# Shaping a minibinder for a nucleotidyltransferase domain protein

The starting design is a 63-residue minibinder that lays its first helix and the preceding loop against its target, a nucleotidyltransferase domain protein from the Terrabacteria group.

Target sequence: MTLKELRKQKKLTQYQCAGYLGIPRRTYQNYENDASLAASFKYEYMMRKLERYGQPDGESGILSIQQIKDACAKILPSYDVGYCYLFGSYAKGKATEKSDVDLLVSTSVTGIRFYDLIEALREELGKKLDVLDLGQLSGNDELVNEILKDGIKVYG

Starting binder: QSPPEPLRFNRAERRRLYRILISLLQRKIARLKGSGDDSPATRAALRKAEDQYARALREYAKQ

This is the structural model for those sequences.
């Protein structure tokens, strides 16, 4: 994939890309149009940074707890959810751009409807999710203890 | 005096999670005892699980 193809996929102008990358527009244009630059480390850096454009972030693609609460309030009423707890790196304040959003839900919904719940949250948050119901805590006493210690209620 | 506790579990929710934890620890203890492995590592894991179980029962009783 080229820099130009990625820009068009993201539906951005060269001006917007230059602004996001923190470089002059002419510099961006040079990299987009000169094949001799396509092998450079700077070209690769620009590709990687632009790939993250449009990811949900307050900073560097990390969701806030409030963003997670808002998504839960929008989506979970349709799925008979009693409560939802955030755990993992987000709950511990140690999330990075690559961190999943880890959620424990109390719901009677099973099967295909449970996967619909997960996908609806994933679409709303734009992040990879790990969503468990209470039955999926089986065999993982350390996880249950972690949730009791560090869990943050985000719905209920 | 405590300020409002906005991130606290509901009492019923907390009790349910402790019941799950207690059940998981009971099964873990049974597996470790039934493993036939009397190594120092297994004995340490068993003692740790038993201590965690006793603590979980105490916390559950406080709910």
């Amino acid at each position: 994939m080229t820099l130009k193809e990625l820009r068009k996929q993201k539906k951005l102008t060269q001006y917007q890309c230059a602004g996001y990358l923190g470089i002059p527009r002419r510099t961006y244009q040079n990299y987009e149009n000169d094949a001799s630059l396509a092998a450079s480390f700077k070209y690769e850096y620009m590709m990687r940074k632009l790939e993250r454009y449009g990811q949900p972030d307050g900073e560097s693609g990390i969701l806030s707890i409030q963003q997670i609460k808002d998504a839960c309030a929008k989506i979970l009423p349709s799925y008979d959810v009693g409560y939802c707890y955030l755990f993992g790196s987000y709950a511990k304040g140690k999330a990075t751009e690559k961190s999943d959003v880890d959620l424990l839900v109390s719901t009677s919904v099973t099967g295909i409807r449970f996967y619909d719940l997960i996908e609806a949250l994933r679409e709303e948050l734009g992040k990879k999710l790990d969503v468990l119901d209470l039955g999926q805590l089986s065999g993982n006493d350390e996880l249950v203890n972690e949730i009791l210690k560090d869990g943050i209620k985000v719905y209920g | 005096q405590s300020p409002p506790e906005p991130l606290r579990f509901n009492r019923a929710e907390r009790r349910r999670l402790y019941r799950i934890l207690i059940s998981l620890l009971q099964r873990k203890i049974a597996r470790l005892k039934g493993s036939g492995d009397d190594s120092p590592a297994t004995r340490a894991a068993l003692r740790k699980a038993e201590d965690q179980y006793a603590r979980a029962l105490r916390e559950y009783a406080k709910q």

The binder's Phe9, Leu17 and Tyr18 gather around the target's Leu148, Glu13 meets Tyr83, Tyr85 and Lys153, and Leu21, Leu24, Leu25 and Lys28 surround Asp141. Throughout, residues numbered up to 63 are the binder's, and higher numbers are the target's.

Each mutant is built from and compared with the template, the best design so far. All structures and binding effects are computed, and none has been tested experimentally.

## Mutant 1

After swapping phenylalanine 9 to valine and leucine 21 to lysine, does the binder bind more or less avidly? Far less avidly, the prediction says.

In the template, Phe9 rests against Tyr85, Ile147 and Leu148, and Leu21 against Asp141 and Val144. The mutant cannot be placed reliably, so lost hydrophobic packing is only a plausible cause.

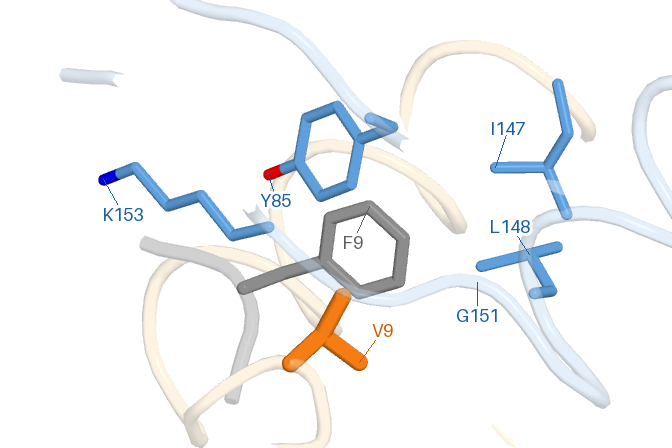
Phenylalanine 9 (gray) to valine (orange), with target residues including Tyr85, Ile147 and Leu148 in blue. In every panel, a dashed line is a polar contact in that particular model; the description keeps to bonds found in a majority of the models.

## Mutant 2

Would swapping leucine 17 to glutamine and tyrosine 18 to threonine make binding weaker or stronger? Much weaker, by prediction.

Both original side chains cover Leu148, and no clear binding arrangement emerges without them. Polar glutamine and short threonine probably shield that leucine poorly.

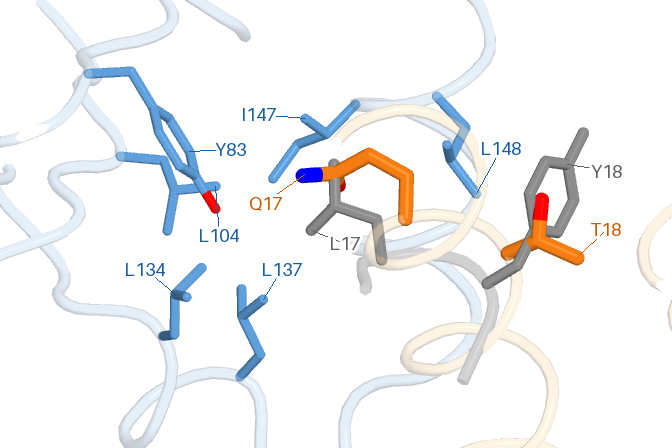
Leucine 17 to glutamine and tyrosine 18 to threonine, overlaid on the template's pose near Ile147 and Leu148.

## Mutant 3

Would phenylalanine 9 to proline with leucine 24 to glutamate strengthen the grip? No, the modeled grip weakens.

The swaps replace the ring beside Tyr85 and the leucine against Ser138 and Asp141, leaving the binder's placement uncertain. Glutamate may repel Asp141, though this pair alone cannot assign blame.

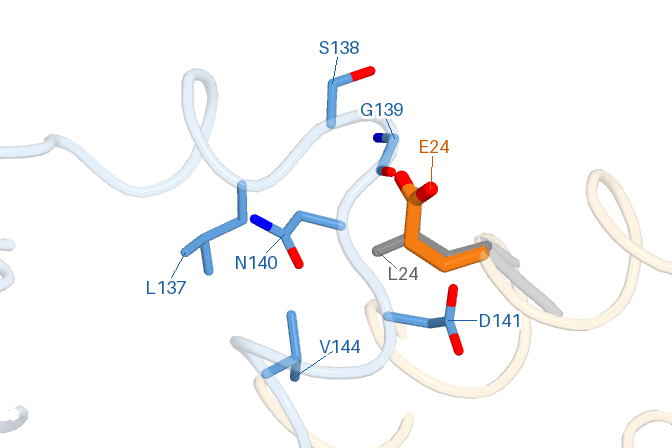
Leucine 24 to glutamate, overlaid on the template's pose near Ser138 and Asp141.

## Mutant 4

Is glutamate 13 to phenylalanine affinity-enhancing, affinity-reducing or affinity-neutral? Affinity-reducing, as computed.

Glu13 makes a hydrogen bond to Tyr85 and a salt bridge with Lys153. Phenylalanine can supply neither, which may explain why the mutant finds no convincing fit.

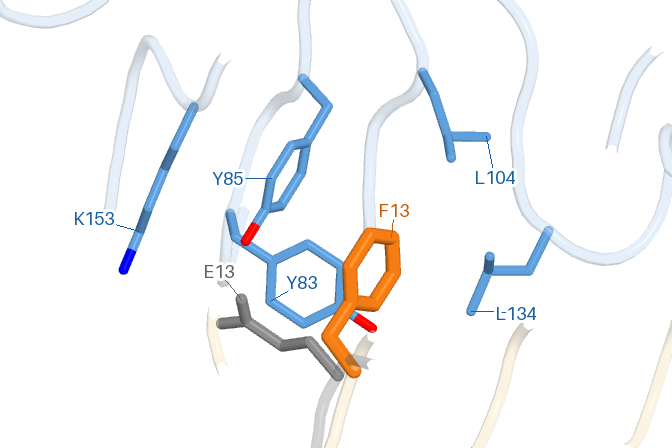
Glutamate 13 to phenylalanine, beside Tyr83, Tyr85 and Lys153.

## Mutant 5

After swapping glutamate 13 to lysine, is binding more or less avid? Far less avid, the modeling suggests.

The new contacts are unresolved, but reversing the charge presumably turns attraction to Lys153 into repulsion.

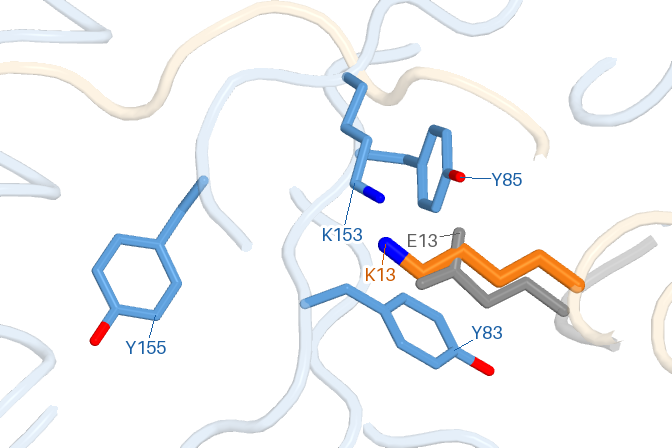
Glutamate 13 to lysine, overlaid on the template's pose near Tyr85 and Lys153.

## Mutant 6

Would a mutant combining leucine 7 to glutamate and leucine 21 to aspartate bind more weakly or more strongly? Much more weakly, by prediction.

Leu7 only grazes the target, whereas Leu21 sits against Asp141 and Val144. No dependable complex emerges, but aspartate would probably both lose that packing and repel Asp141.

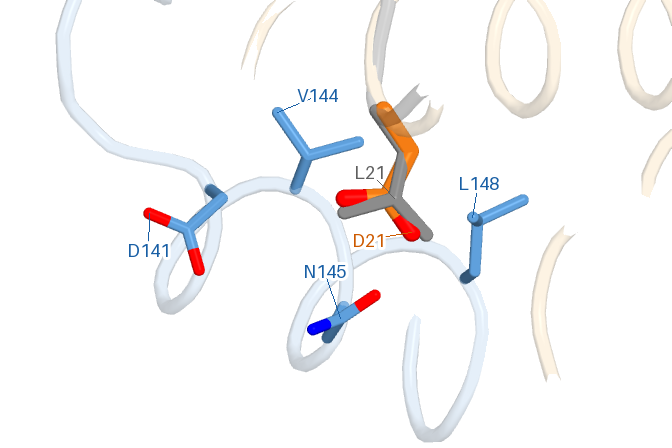
Leucine 21 to aspartate, beside Asp141 and Val144.

## Mutant 7

Would arginine 8 to tyrosine with leucine 24 to threonine tighten the grip? No, predicted binding stays roughly where it was, and neither swap is kept.

Arg8 makes little contact, while Tyr8 forms a backbone hydrogen bond to Tyr85. Thr24 still meets Asp141 and trades Ser138 for Gly139, suggesting that leucine is dispensable here.

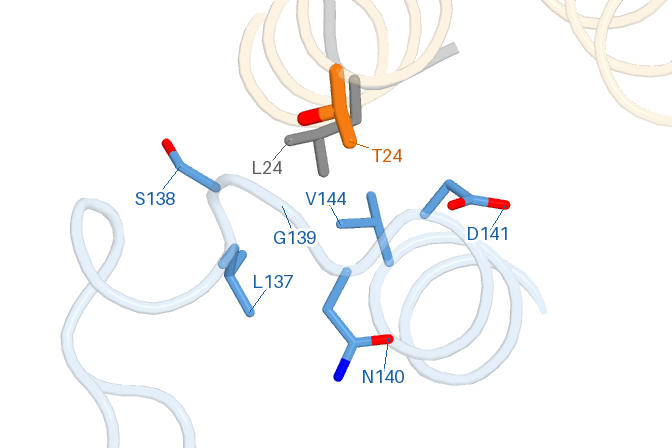
Leucine 24 to threonine, beside Ser138, Gly139 and Asp141.

## Mutant 8

Does asparagine 10 to methionine with leucine 25 to phenylalanine enhance affinity, reduce it or leave it alone? It sharply reduces computed affinity.

Asn10 skims Tyr85 and Lys153, and Leu25 leans on Asp141. A rigid ring might crowd the latter site, but without a trustworthy mutant structure the cause stays open.

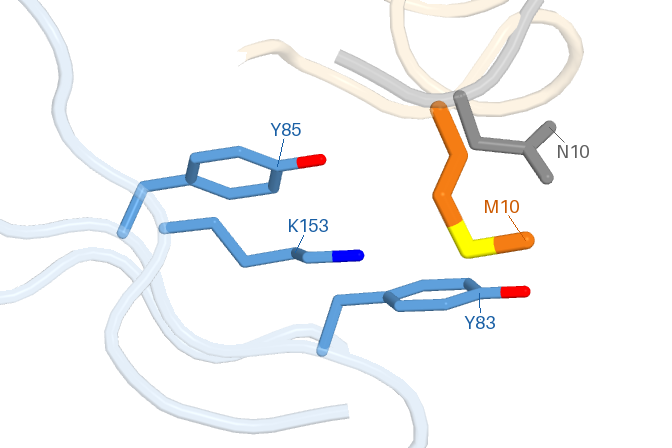
Asparagine 10 to methionine, near Tyr83, Tyr85 and Lys153.

## Mutant 9

After swapping arginine 16 to asparagine, does the binder hold on more or less avidly? Apparently neither; modeled binding looks unchanged, and the template stands.

Arg16 lies against Leu134, which the shorter asparagine hardly reaches, and Phe9 also slips off Leu148. Neither contact seems essential.

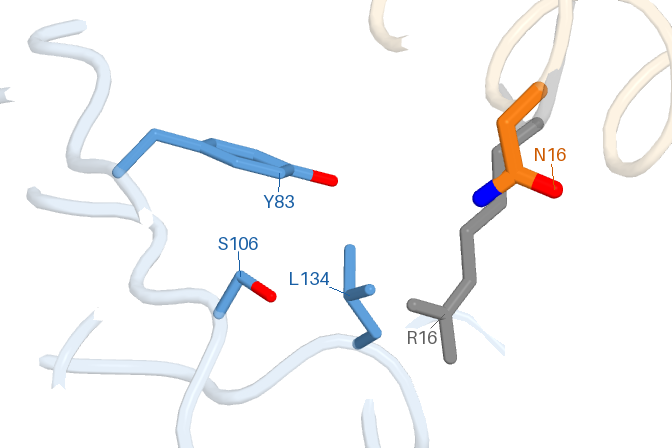
Arginine 16 to asparagine, near Tyr83 and Leu134.

## Mutant 10

Would phenylalanine 9 to proline alone make binding weaker or stronger? Stronger, by prediction, and this becomes the template.

Pro9 keeps Tyr85 but gives up Ile147 and Leu148, while Leu7 gains Val154 and Tyr155. Proline's constrained backbone may help seat the loop. The result also points to glutamate 24 as the liability in mutant 3.

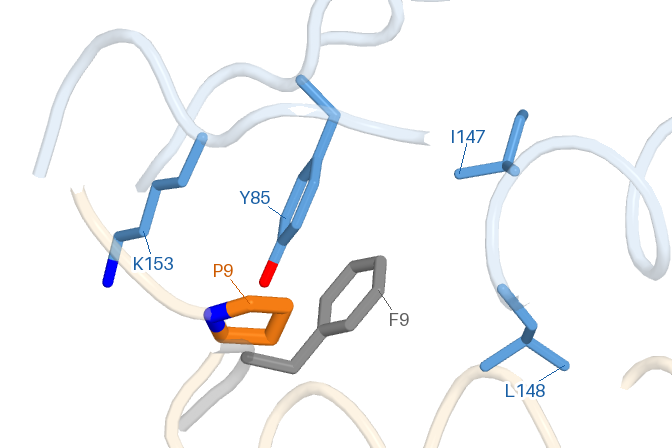
Phenylalanine 9 to proline, beside Tyr85, Ile147 and Leu148.

## Mutant 11

Would arginine 14 to methionine with leucine 24 to alanine strengthen the grip? Yes, modeled binding strengthens, and both swaps carry forward.

Arg14's hydrogen bond to the Leu148 backbone gives way to methionine's nonpolar contact with that residue. Ala24 fits against Gly139 and Asp141, where leucine meets Ser138 and Asp141. Either better cover for Leu148 or a closer fit could be responsible.

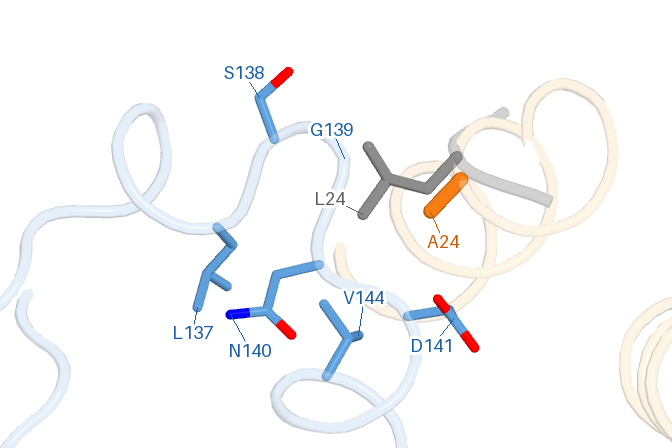
Leucine 24 to alanine, beside Ser138, Gly139 and Asp141.

## Mutant 12

Is glutamate 13 to serine with leucine 25 to lysine enhancing, reducing or neutral for affinity? Strongly reducing, as computed.

Serine cannot replace the salt bridge to Lys153, and lysine changes a nonpolar neighbor of Asp141. The binder's position becomes doubtful, and either swap may contribute.

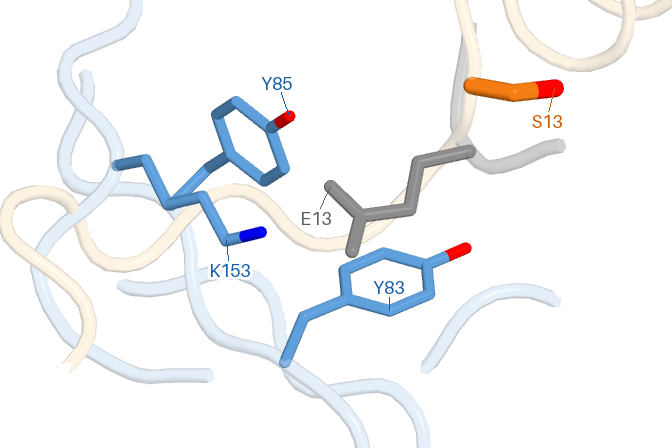
Glutamate 13 to serine, overlaid on the template's pose near Tyr83, Tyr85 and Lys153.

## Mutant 13

After swapping glutamate 13 to methionine and arginine 27 to asparagine, is binding more or less avid? Far less avid, the prediction says.

Met13 nestles among Tyr83, Tyr85, Leu104 and Leu134, and Asn10 gains a hydrogen bond to Tyr83. This apparently cannot repay the loss of glutamate's polar bonds. Leu7 also leaves Val154, and position 27 loses its faint contact with Ser138 and Gly139.

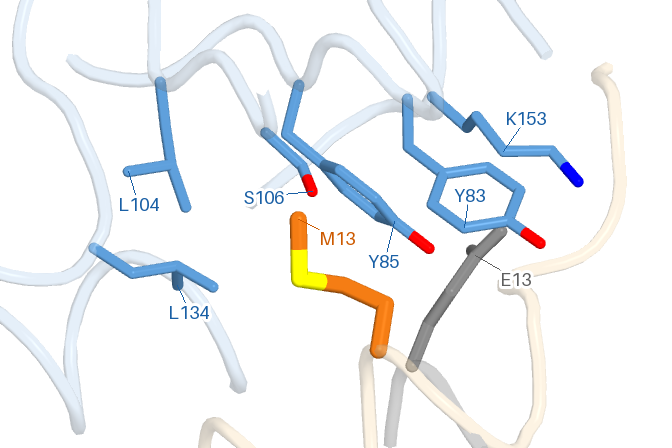
Glutamate 13 to methionine, among Tyr83, Tyr85, Leu104 and Leu134.

## Mutant 14

Would proline 9 to arginine make binding weaker or stronger? Probably neither; the predictions are roughly equal, so proline stays.

Arginine retains the Tyr85 contact and adds hydrogen bonds to the backbone of Ile147, Leu148 and Gly151. The cost of immobilizing and dehydrating a long, charged side chain may cancel that gain.

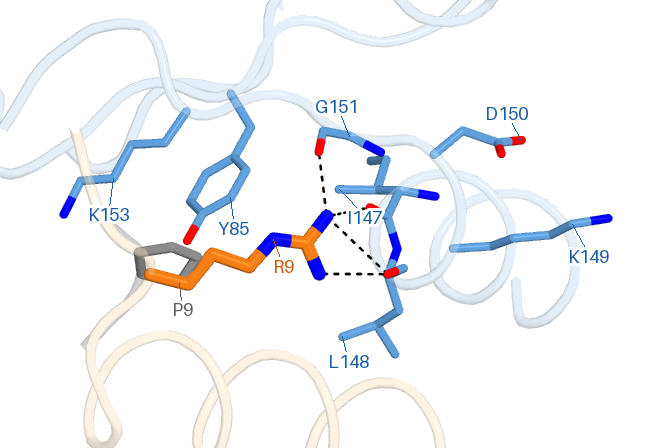
Proline 9 to arginine, beside Tyr85, Ile147, Leu148 and Gly151.

## Mutant 15

Would arginine 27 to methionine with glutamine 52 to glycine tighten the grip? Yes, predicted binding improves, and both swaps join the template.

Met27 settles against Gly139, which arginine only brushes, and Leu21 trades contact with Leu148 for Asn145. In the second helix, position 52 loses a marginal contact with Asp141. Methionine may suit the exposed backbone at Gly139, but neither swap is tested alone.

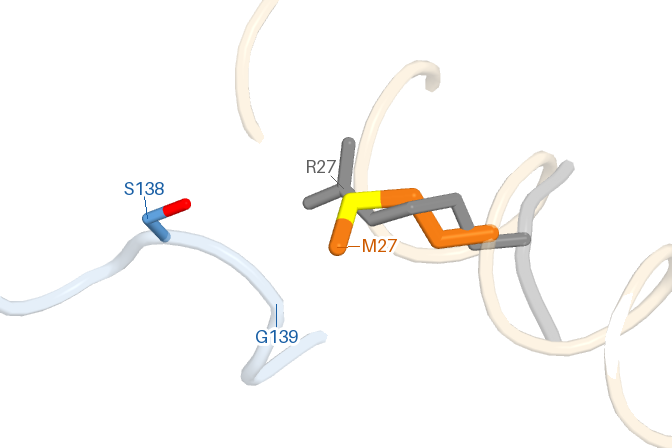
Arginine 27 to methionine, beside Ser138 and Gly139.

## Mutant 16

Does glutamate 13 to tryptophan with methionine 27 to leucine enhance, reduce or preserve affinity? It greatly reduces computed affinity.

Tryptophan spreads across Tyr83, Tyr85, Leu104, Ser106 and Leu134, but glutamate's hydrogen bond and salt bridge vanish. Leu27 fails to hold Gly139, and Leu7 leaves Val154 and Tyr155. Broader packing again seems a poor substitute.

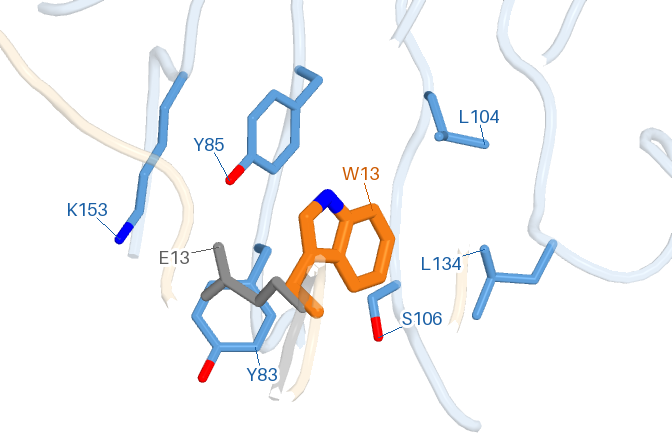
Glutamate 13 to tryptophan, among Tyr83, Tyr85, Leu134 and Lys153.

## Mutant 17

After swapping glutamate 13 to methionine and lysine 28 to asparagine, does the binder bind more or less avidly? Far less avidly, the modeling suggests.

Neutral side chains cannot maintain the salt bridges from Glu13 to Lys153 and from Lys28 to Asp141, which may be why no well-defined complex results.

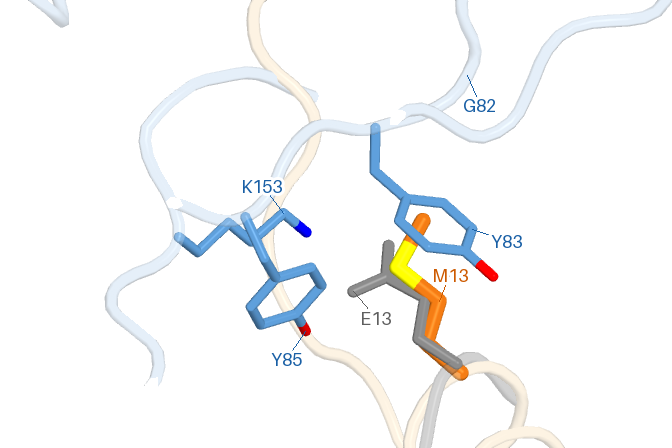
Glutamate 13 to methionine, overlaid on the template's pose near Tyr83, Tyr85 and Lys153.

## What this target wants

The best design is mutant 15, predicted to bind far better than the start. It carries phenylalanine 9 to proline, arginine 14 to methionine, leucine 24 to alanine, arginine 27 to methionine and glutamine 52 to glycine.

Final binder: QSPPEPLRPNRAEMRRLYRILISALQMKIARLKGSGDDSPATRAALRKAEDGYARALREYAKQ

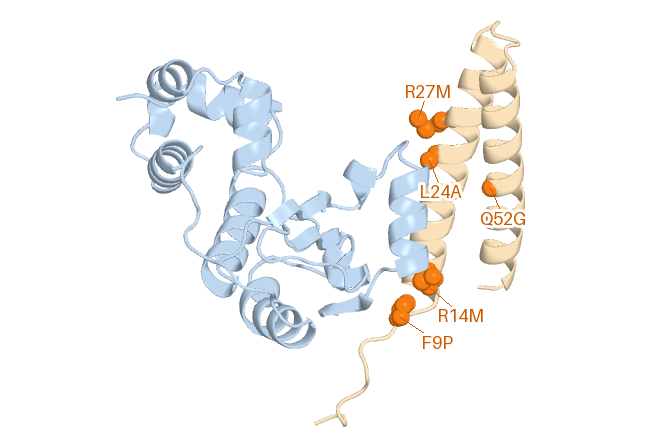
The final complex, with the target pale blue, the binder pale orange and side chains that differ from the start as orange spheres.

The predictions most clearly favor glutamate at binder position 13, paired with the target's Tyr85 and Lys153. Every mutant replacing it fares worse, even with broader packing. In the loop, they favor proline or arginine over phenylalanine at 9, and the best design rests Leu7 against Val154 and Tyr155.

Along the helix, the evidence comes from paired swaps and is less certain. It favors hydrophobic cover for Leu148 from Met14, Leu17 and Tyr18, leucines at 21 and 25 near Asp141, and Lys28 to meet that aspartate's charge. Small Ala24 and flexible, nonpolar Met27 appear to suit the surface around Gly139.

The predictions argue against polar replacements for the Leu17 and Tyr18 pair, either charge at 21, and an acidic side chain at 24 facing the target's Asp141.